# Tuning a minibinder against a bacterial dCMP deaminase family protein

Trp8, the only tryptophan in the target, a bacterial dCMP deaminase family protein, sat on a helix beside Tyr11 and Tyr12. From this aromatic cluster the site ran across a strand bearing Ile40 and Ile41 to a helix carrying Phe88, Arg91 and His92.

Target sequence: MSQTRPGWDEYYLGIARAVAARASCLRRQVGAVVVVDNAIIATGYNGTPIGVRNCSDGGCPRCASDAPVGAGYDACICVHAEQNAIVFAARHGNATQGGVLYTTLRPCFGCAKEAIQAGIRRIVFAEPFAYASELEEVYRRLIEEAGVDLRHVPA

Starting binder, 74 residues: MSMAEVEARIQAVLAEAMALPEPVKARELQRRMLEAAGASADDDEVMPPVHAAIVEYLAVVDERDRRRARRRGQ

Co-folded model of the target and the binder:
């Protein structure tokens, strides 16, 4: 009976996966949810900025191109799911201090830094992603020094 | 109170919020839903319907923001 009920981290990641299904990016679908005191205060998925055509409508030439994964990020106008969730919260006056960020993919450096500055105390992610060993050490030290709990919950 | 009645009360609060001209903050919307359901935030049976309603609400607010931006760009 209790084995059919997910723990809260798995539950919120399930919600983040449902959010990811709305992503307009042609290359990867990522979803994120910010939770404060058991309240979902923001959701986000990766996609073009507000007012810009969706990736599926040709809004981001980089995402529609045949450039290899990892190439051309400087030309990509899509906003990361984590960024969208945090900025949505700010846009609508929902404080993120003390919150937990649930995301379907481990955040990059940029998103991790933004989450830290937003007062996020925990980051829970489903799909792993790691940098080369030197950069990965810097990433892990950043998270540790910021006092953020980073947890991988496999799918 | 049955879970069907709880869900109906949560949905009524959602409908009221969607009709307002200004977005309701997510935490305030949750408080209204819990009050309508006669429950607290630690009620594990009531929170999933509340979360689902809030996720739906946030998607509507996001879409409204996108529509407003398109009109201003025209």
């Amino acid at each position: 009976m209790s084995q059919t009920r997910p723990g809260w981290d798995e539950y919120y990641l399930g919600i983040a996966r449902a959010v990811a299904a709305r992503a307009s990016c042609l290359r990867r679908q990522v979803g994120a949810v910010v939770v404060v005191d058991n309240a979902i205060i923001a959701t986000g998925y990766n996609g073009t900025p507000i007012g810009v055509r969706n990736c599926s409508d040709g809004g981001c030439p980089r995402c529609a191109s045949d450039a290899p994964v990892g190439a051309g990020y400087d030309a990509c106008i899509c906003v990361h799911a984590e960024q969208n969730a945090i900025v949505f919260a700010a846009r609508h006056g929902n404080a993120t201090q003390g919150g937990v960020l649930y995301t379907t993919l481990r955040p990059c450096f940029g998103c991790a830094k933004e989450a830290i500055q937003a007062g996020i105390r925990r980051i829970v992610f489903a799909e792993p992603f790691a940098y080369a060993s030197e950069l990965e050490e810097v990433y892990r030290r950043l998270i540790e020094e910021a006092g953020v709990d980073l947890r991988h919950v496999p799918a | 109170m049955s879970m069907a009645e709880v869900e109906a009360r949560i949905q009524a609060v959602l409908a009221e919020a969607m009709a307002l001209p200004e977005p309701v903050k997510a935490r305030e919307l949750q408080r209204r839903m819990l009050e309508a359901a006669g429950a607290s935030a630690d009620d594990d049976e009531v929170m999933p319907p509340v979360h689902a309603a809030i996720v739906e609400y946030l998607a509507v607010v996001d879409e409204r923001d996108r529509r407003r931006a398109r009109r201003r760009g025209q």

The binder lay against this surface mainly through helix 3, helped by helix 2 and nearby loops. All structures were modeled rather than measured, so every binding effect is a prediction. Each step began from the incumbent, the best design so far.

## Step 1

Tyrosine in place of the binder's Asp44, threonine in place of His51 and methionine in place of Arg66 were predicted to be very harmful. On helix 3, His51 had touched target Trp8 and hydrogen-bonded to Tyr11, Tyr12 and the Asn38 backbone; the shorter threonine did none of this. Loop residue 44 also lost its salt bridge to target Arg5, so blame could not be assigned singly.

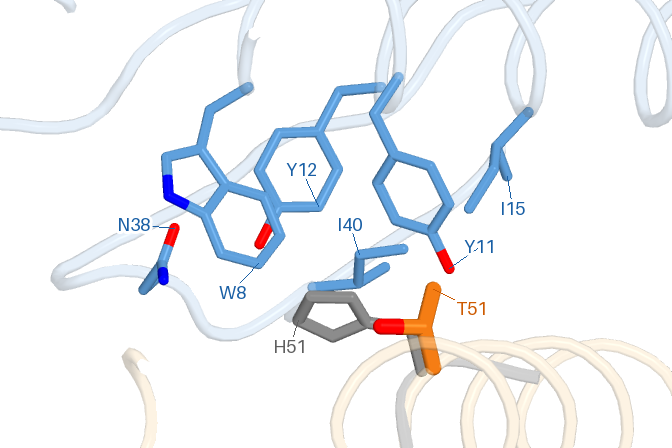
Threonine in place of His51 near target Trp8, Tyr11 and Tyr12, with the old side chain gray, the new orange and the target blue. Dashes in these pictures mark polar contacts in a single prediction; the text goes by what most predictions agree on, which may be fewer bonds.

## Step 2

With glutamate in place of Arg27, methionine in place of His51 and asparagine in place of Arg66, predicted affinity was far lower. No reliable bound arrangement emerged, leaving no new contacts to interpret.

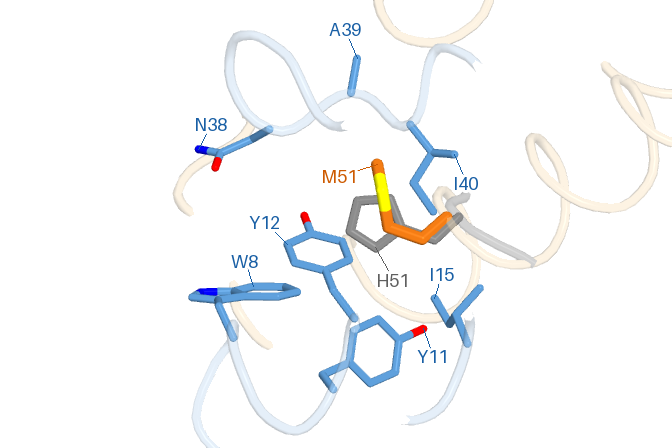
Methionine in place of His51, near target Trp8, Tyr11 and Tyr12.

## Step 3

Alanine in place of Pro48, on helix 3, was predicted to be harmless. Unlike proline, alanine has a backbone NH, and packing against target Tyr11 gave way to a backbone hydrogen bond. Binder His51 meanwhile lost its bonds to target Tyr11 and Asn38, perhaps canceling any gain. The incumbent stayed.

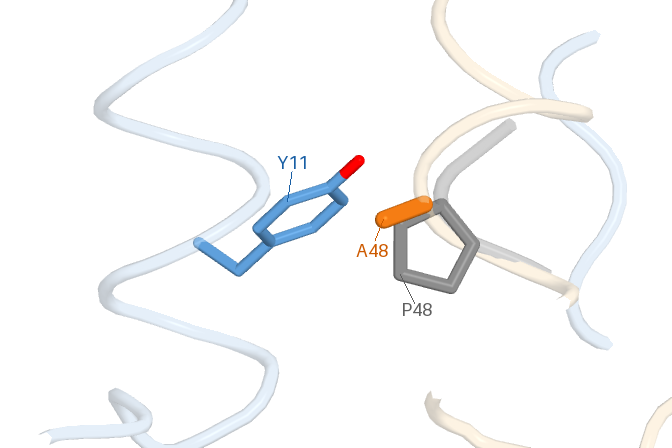
Alanine in place of Pro48, beside target Tyr11.

## Step 4

Arginine in place of Lys25, histidine in place of Arg27 and lysine in place of Arg72 were predicted to be tolerated, but were not kept. On helix 2, position 27 traded its salt bridge with target Asp37 for packing against Val36 and Ala39. Binder Arg25 only grazed the target, and Lys72 found no lasting partner.

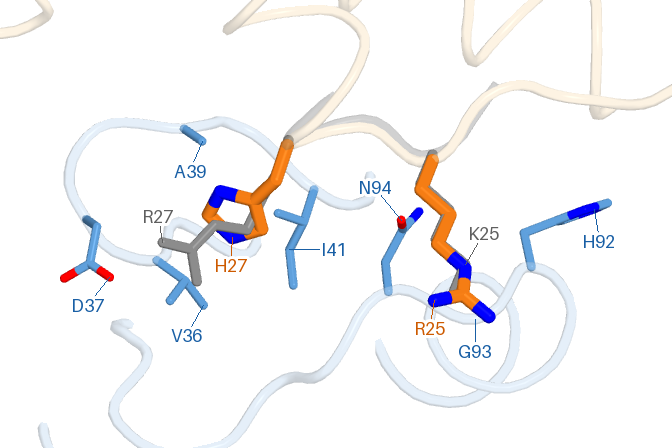
Histidine in place of Arg27 and arginine in place of Lys25, near target Asp37 and Gly93.

## Step 5

Proline in place of both Ala26 and Asp44, with arginine in place of Asp65, was expected to hurt. The prolines lost backbone hydrogen bonds to target Asn94 and Arg5, along with the Arg5 salt bridge. On helix 3, position 65 now set a positive charge beside its former salt-bridge partner, target Arg91.

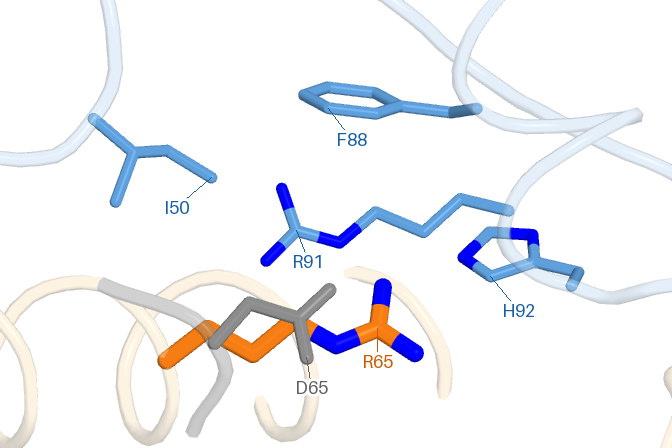
Arginine in place of Asp65, near target Arg91 and His92.

## Step 6

Proline in place of Ala26, glutamine in place of Arg27 and glutamate in place of His51 left predicted affinity about level, and the incumbent stood. Bonds to target Asn94 and Asp37 disappeared, but binder Glu51 still hydrogen-bonded to target Tyr12. Threonine had not, suggesting that this bond mattered.

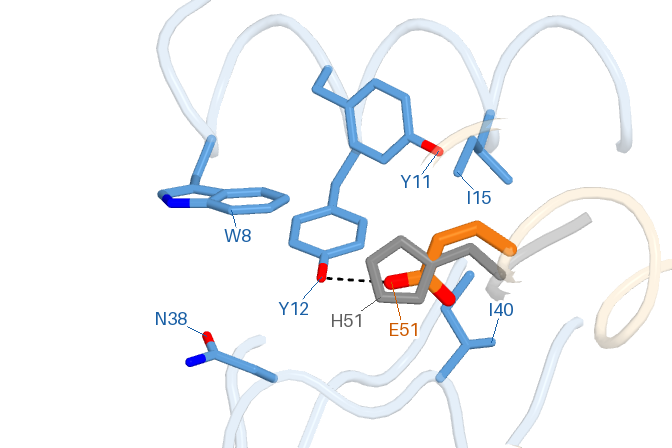
Glutamate in place of His51, near target Tyr11, Tyr12 and Ile40.

## Step 7

Glutamate in place of Asp62, on helix 3, was predicted to be helpful. Aspartate had simply rested against target Phe88. Glutamate kept that contact, formed a salt bridge with target Arg22, and both packed against and hydrogen-bonded to Tyr45. One extra methylene apparently brought the carboxylate within reach. This became the incumbent.

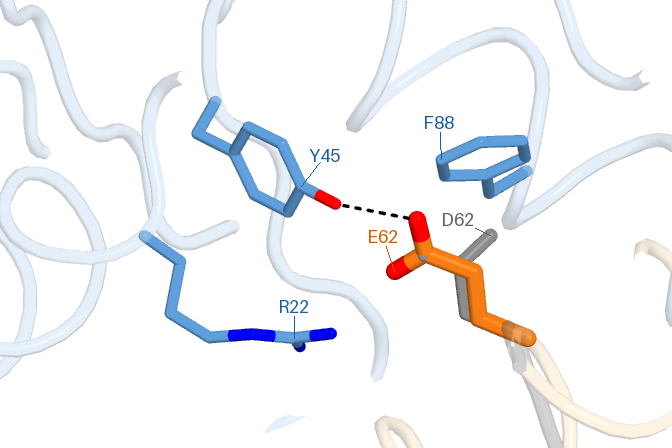
Glutamate in place of Asp62, with target Arg22, Tyr45 and Phe88.

## Step 8

Asparagine in place of Asp44, glycine in place of Pro48 and glutamate in place of Asp65 lowered predicted affinity. Binder Glu65 preserved the bonds to target Arg91 and His92, so the cost may have lain elsewhere: position 44 lost its backbone bond to target Arg5, and glycine scarcely reached target Tyr11.

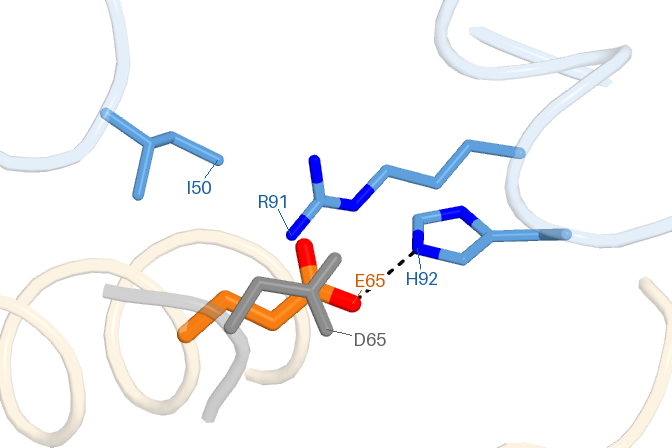
Glutamate in place of Asp65, near target Arg91 and His92.

## Step 9

Threonine in place of Ala41, in a binder loop, was predicted to be harmful. Alanine's backbone had hydrogen-bonded to target Asn38, which threonine merely brushed. The branched side chain probably hindered that close approach.

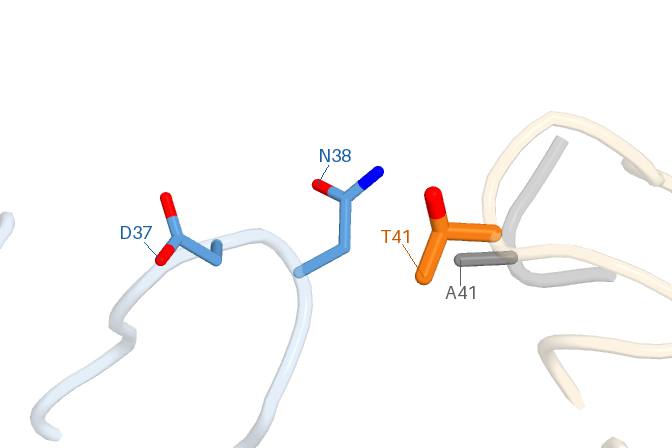
Threonine in place of Ala41, beside target Asp37 and Asn38.

## Step 10

Lysine in place of Arg27, phenylalanine in place of His51 and arginine in place of Asp65 were expected to hurt badly. Lysine retained the salt bridge to target Asp37. Phenylalanine nestled among the target's aromatics but could not supply histidine's hydrogen bonds, while arginine again faced the positive charge of target Arg91.

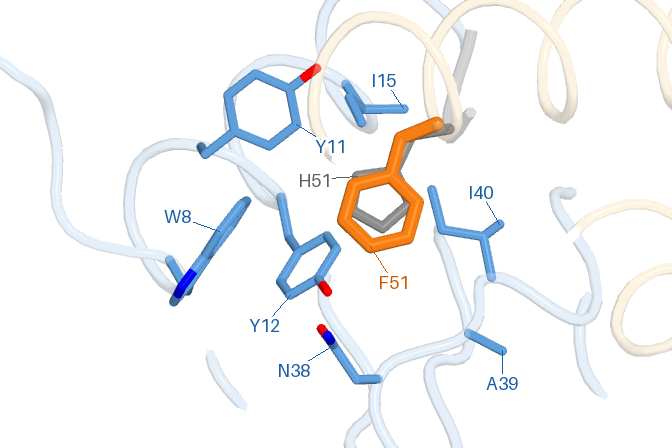
Phenylalanine in place of His51, among target Trp8, Tyr11 and Tyr12.

## Step 11

Arginine in place of Asp65, now alone, was predicted to be severely damaging. Attraction to target Arg91 became likely repulsion, the hydrogen bond to His92 vanished, and binder Ala26 lost its backbone bond to target Asn94. This swap could therefore explain much of the previous step's decline.

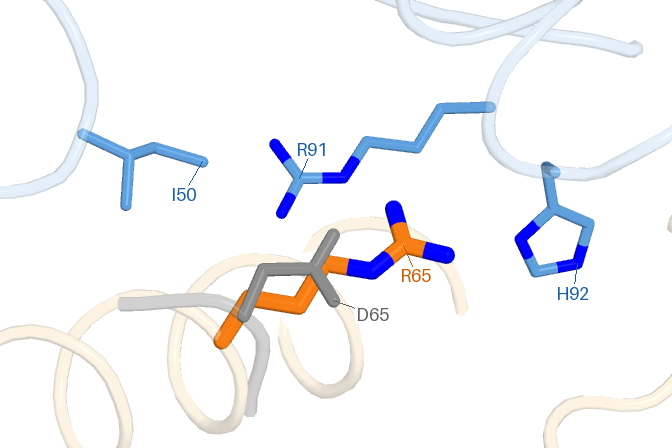
Arginine in place of Asp65, with target Ile50, Arg91 and His92.

## Step 12

With aspartate in place of Glu45, tyrosine in place of Ile54 and phenylalanine in place of Leu58, predicted affinity was much lower. Yet the loop aspartate gained a salt bridge to target Arg5, and both rings on helix 3 touched more of the target strand. Their bulk may have unseated the binder, whose Arg27, Pro48 and Val55 all lost packing.

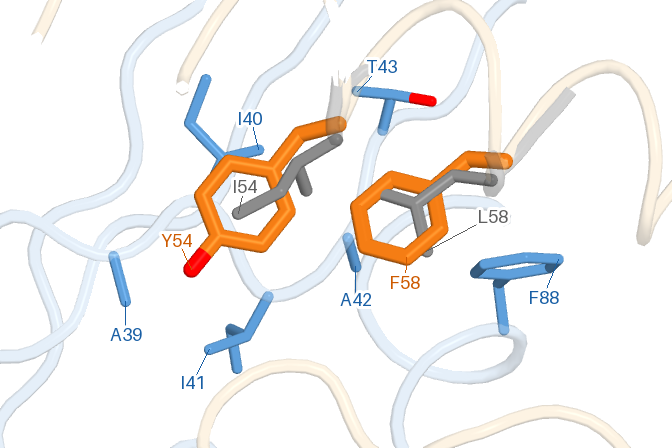
Phenylalanine in place of Leu58 and tyrosine in place of Ile54, near target Ile40, Ala42 and Phe88.

## Step 13

Asparagine in place of Glu45 was expected neither to help nor to hurt. A glancing contact with target Arg5 became a hydrogen bond, perhaps worth little where water competes. The swap was not retained.

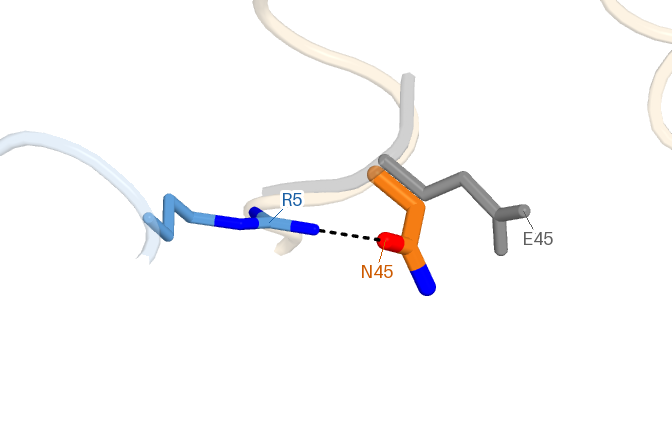
Asparagine in place of Glu45, beside target Arg5.

## Step 14

Glutamine in place of Ile54, phenylalanine in place of Val60 and arginine in place of Glu63 were predicted to be advantageous, and these helix 3 swaps joined Glu62 in the incumbent. Glutamine lay against target Ile40, as isoleucine had; the other two positions made no lasting target contact before or after. Binder Leu58 gained packing against target Ile40, Ile41 and Phe88, suggesting better seating, though no single swap could be credited.

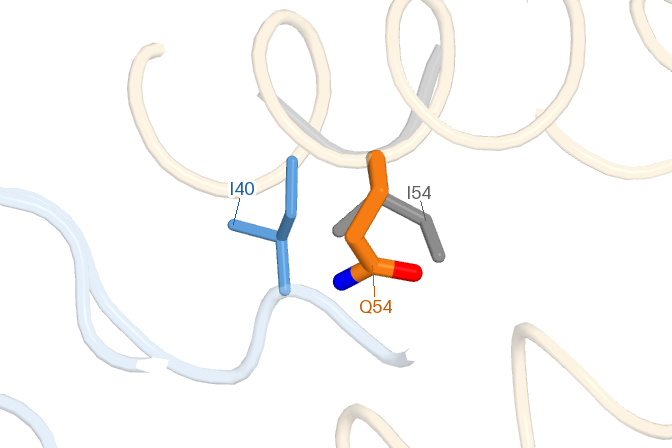
Glutamine in place of Ile54, beside target Ile40.

## Step 15

Threonine in place of Ala26, serine in place of Arg27 and leucine in place of Arg66 sent predicted affinity far lower. Threonine added a hydrogen bond to target Asn94, but serine lost the salt bridge to target Asp37 with nothing in return, and leucine only skimmed target Ile50, where arginine had packed. Binder Leu58 and Val61 also left target Phe88.

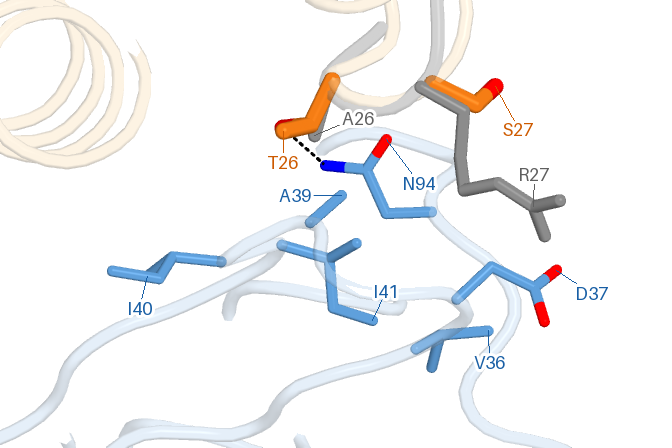
Threonine in place of Ala26 and serine in place of Arg27, near target Asp37, Ile41 and Asn94.

## Step 16

Valine in place of Leu58 was predicted to be tolerated. The smaller side chain let go of target Ile40, Ile41 and Ala42, but kept Phe88 and picked up Thr43, apparently enough to compensate. Leucine stayed in the incumbent.

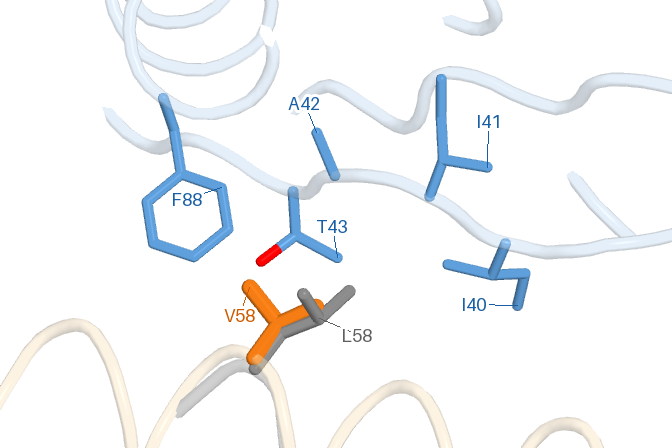
Valine in place of Leu58, near target Ala42, Thr43 and Phe88.

## Step 17

Glutamine in place of Arg27, glutamate in place of Gln30 and histidine in place of Arg72 were predicted to be harmless, but were not adopted. Position 30, on helix 2, still met target Ala39. Losing the salt bridge to target Asp37 may have been offset by removing a like charge near Arg91.

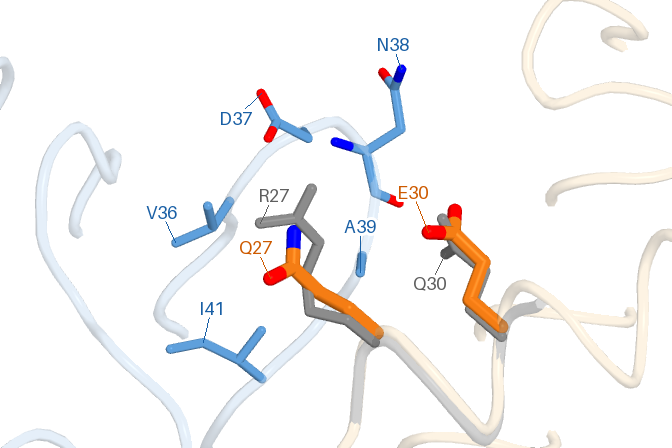
Glutamine in place of Arg27 and glutamate in place of Gln30, near target Asp37 and Ala39.

## What the target wanted

The best design came from step 14, carrying Gln54, Phe60, Glu62 and Arg63. Its modeled interface was confident, and its predicted affinity far higher than at the start.

Final sequence: MSMAEVEARIQAVLAEAMALPEPVKARELQRRMLEAAGASADDDEVMPPVHAAQVEYLAFVERRDRRRARRRGQ

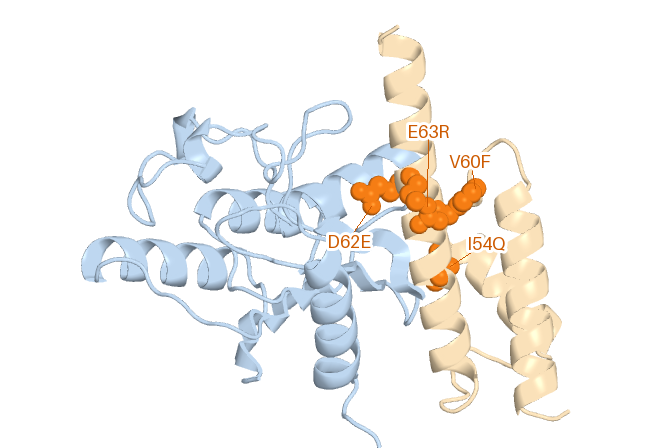
The final complex, with the target pale blue, the binder pale orange and side chains that differ from the start as orange spheres.

The predictions most clearly favored two acidic side chains on binder helix 3: glutamate at 62, long enough to reach target Arg22 and Tyr45, and aspartate at 65, facing target Arg91 and His92. At 51 they favored a polar group able to bond to target Tyr12, with histidine retained and glutamate tolerated, although this position was never changed alone.

Between those anchors, medium-sized side chains at binder positions 54, 55, 58 and 61, mostly aliphatic, suited the surface from target Ile40 to Phe88. A small residue at binder position 41 preserved the backbone bond to target Asn38, while position 27 could do without its salt bridge in some combinations.

The predictions argued against arginine at 65 and threonine at 41 and, less certainly because the swaps came in groups, against paired aromatics at 54 and 58 or a side chain at 51 that gave up its hydrogen bonds altogether.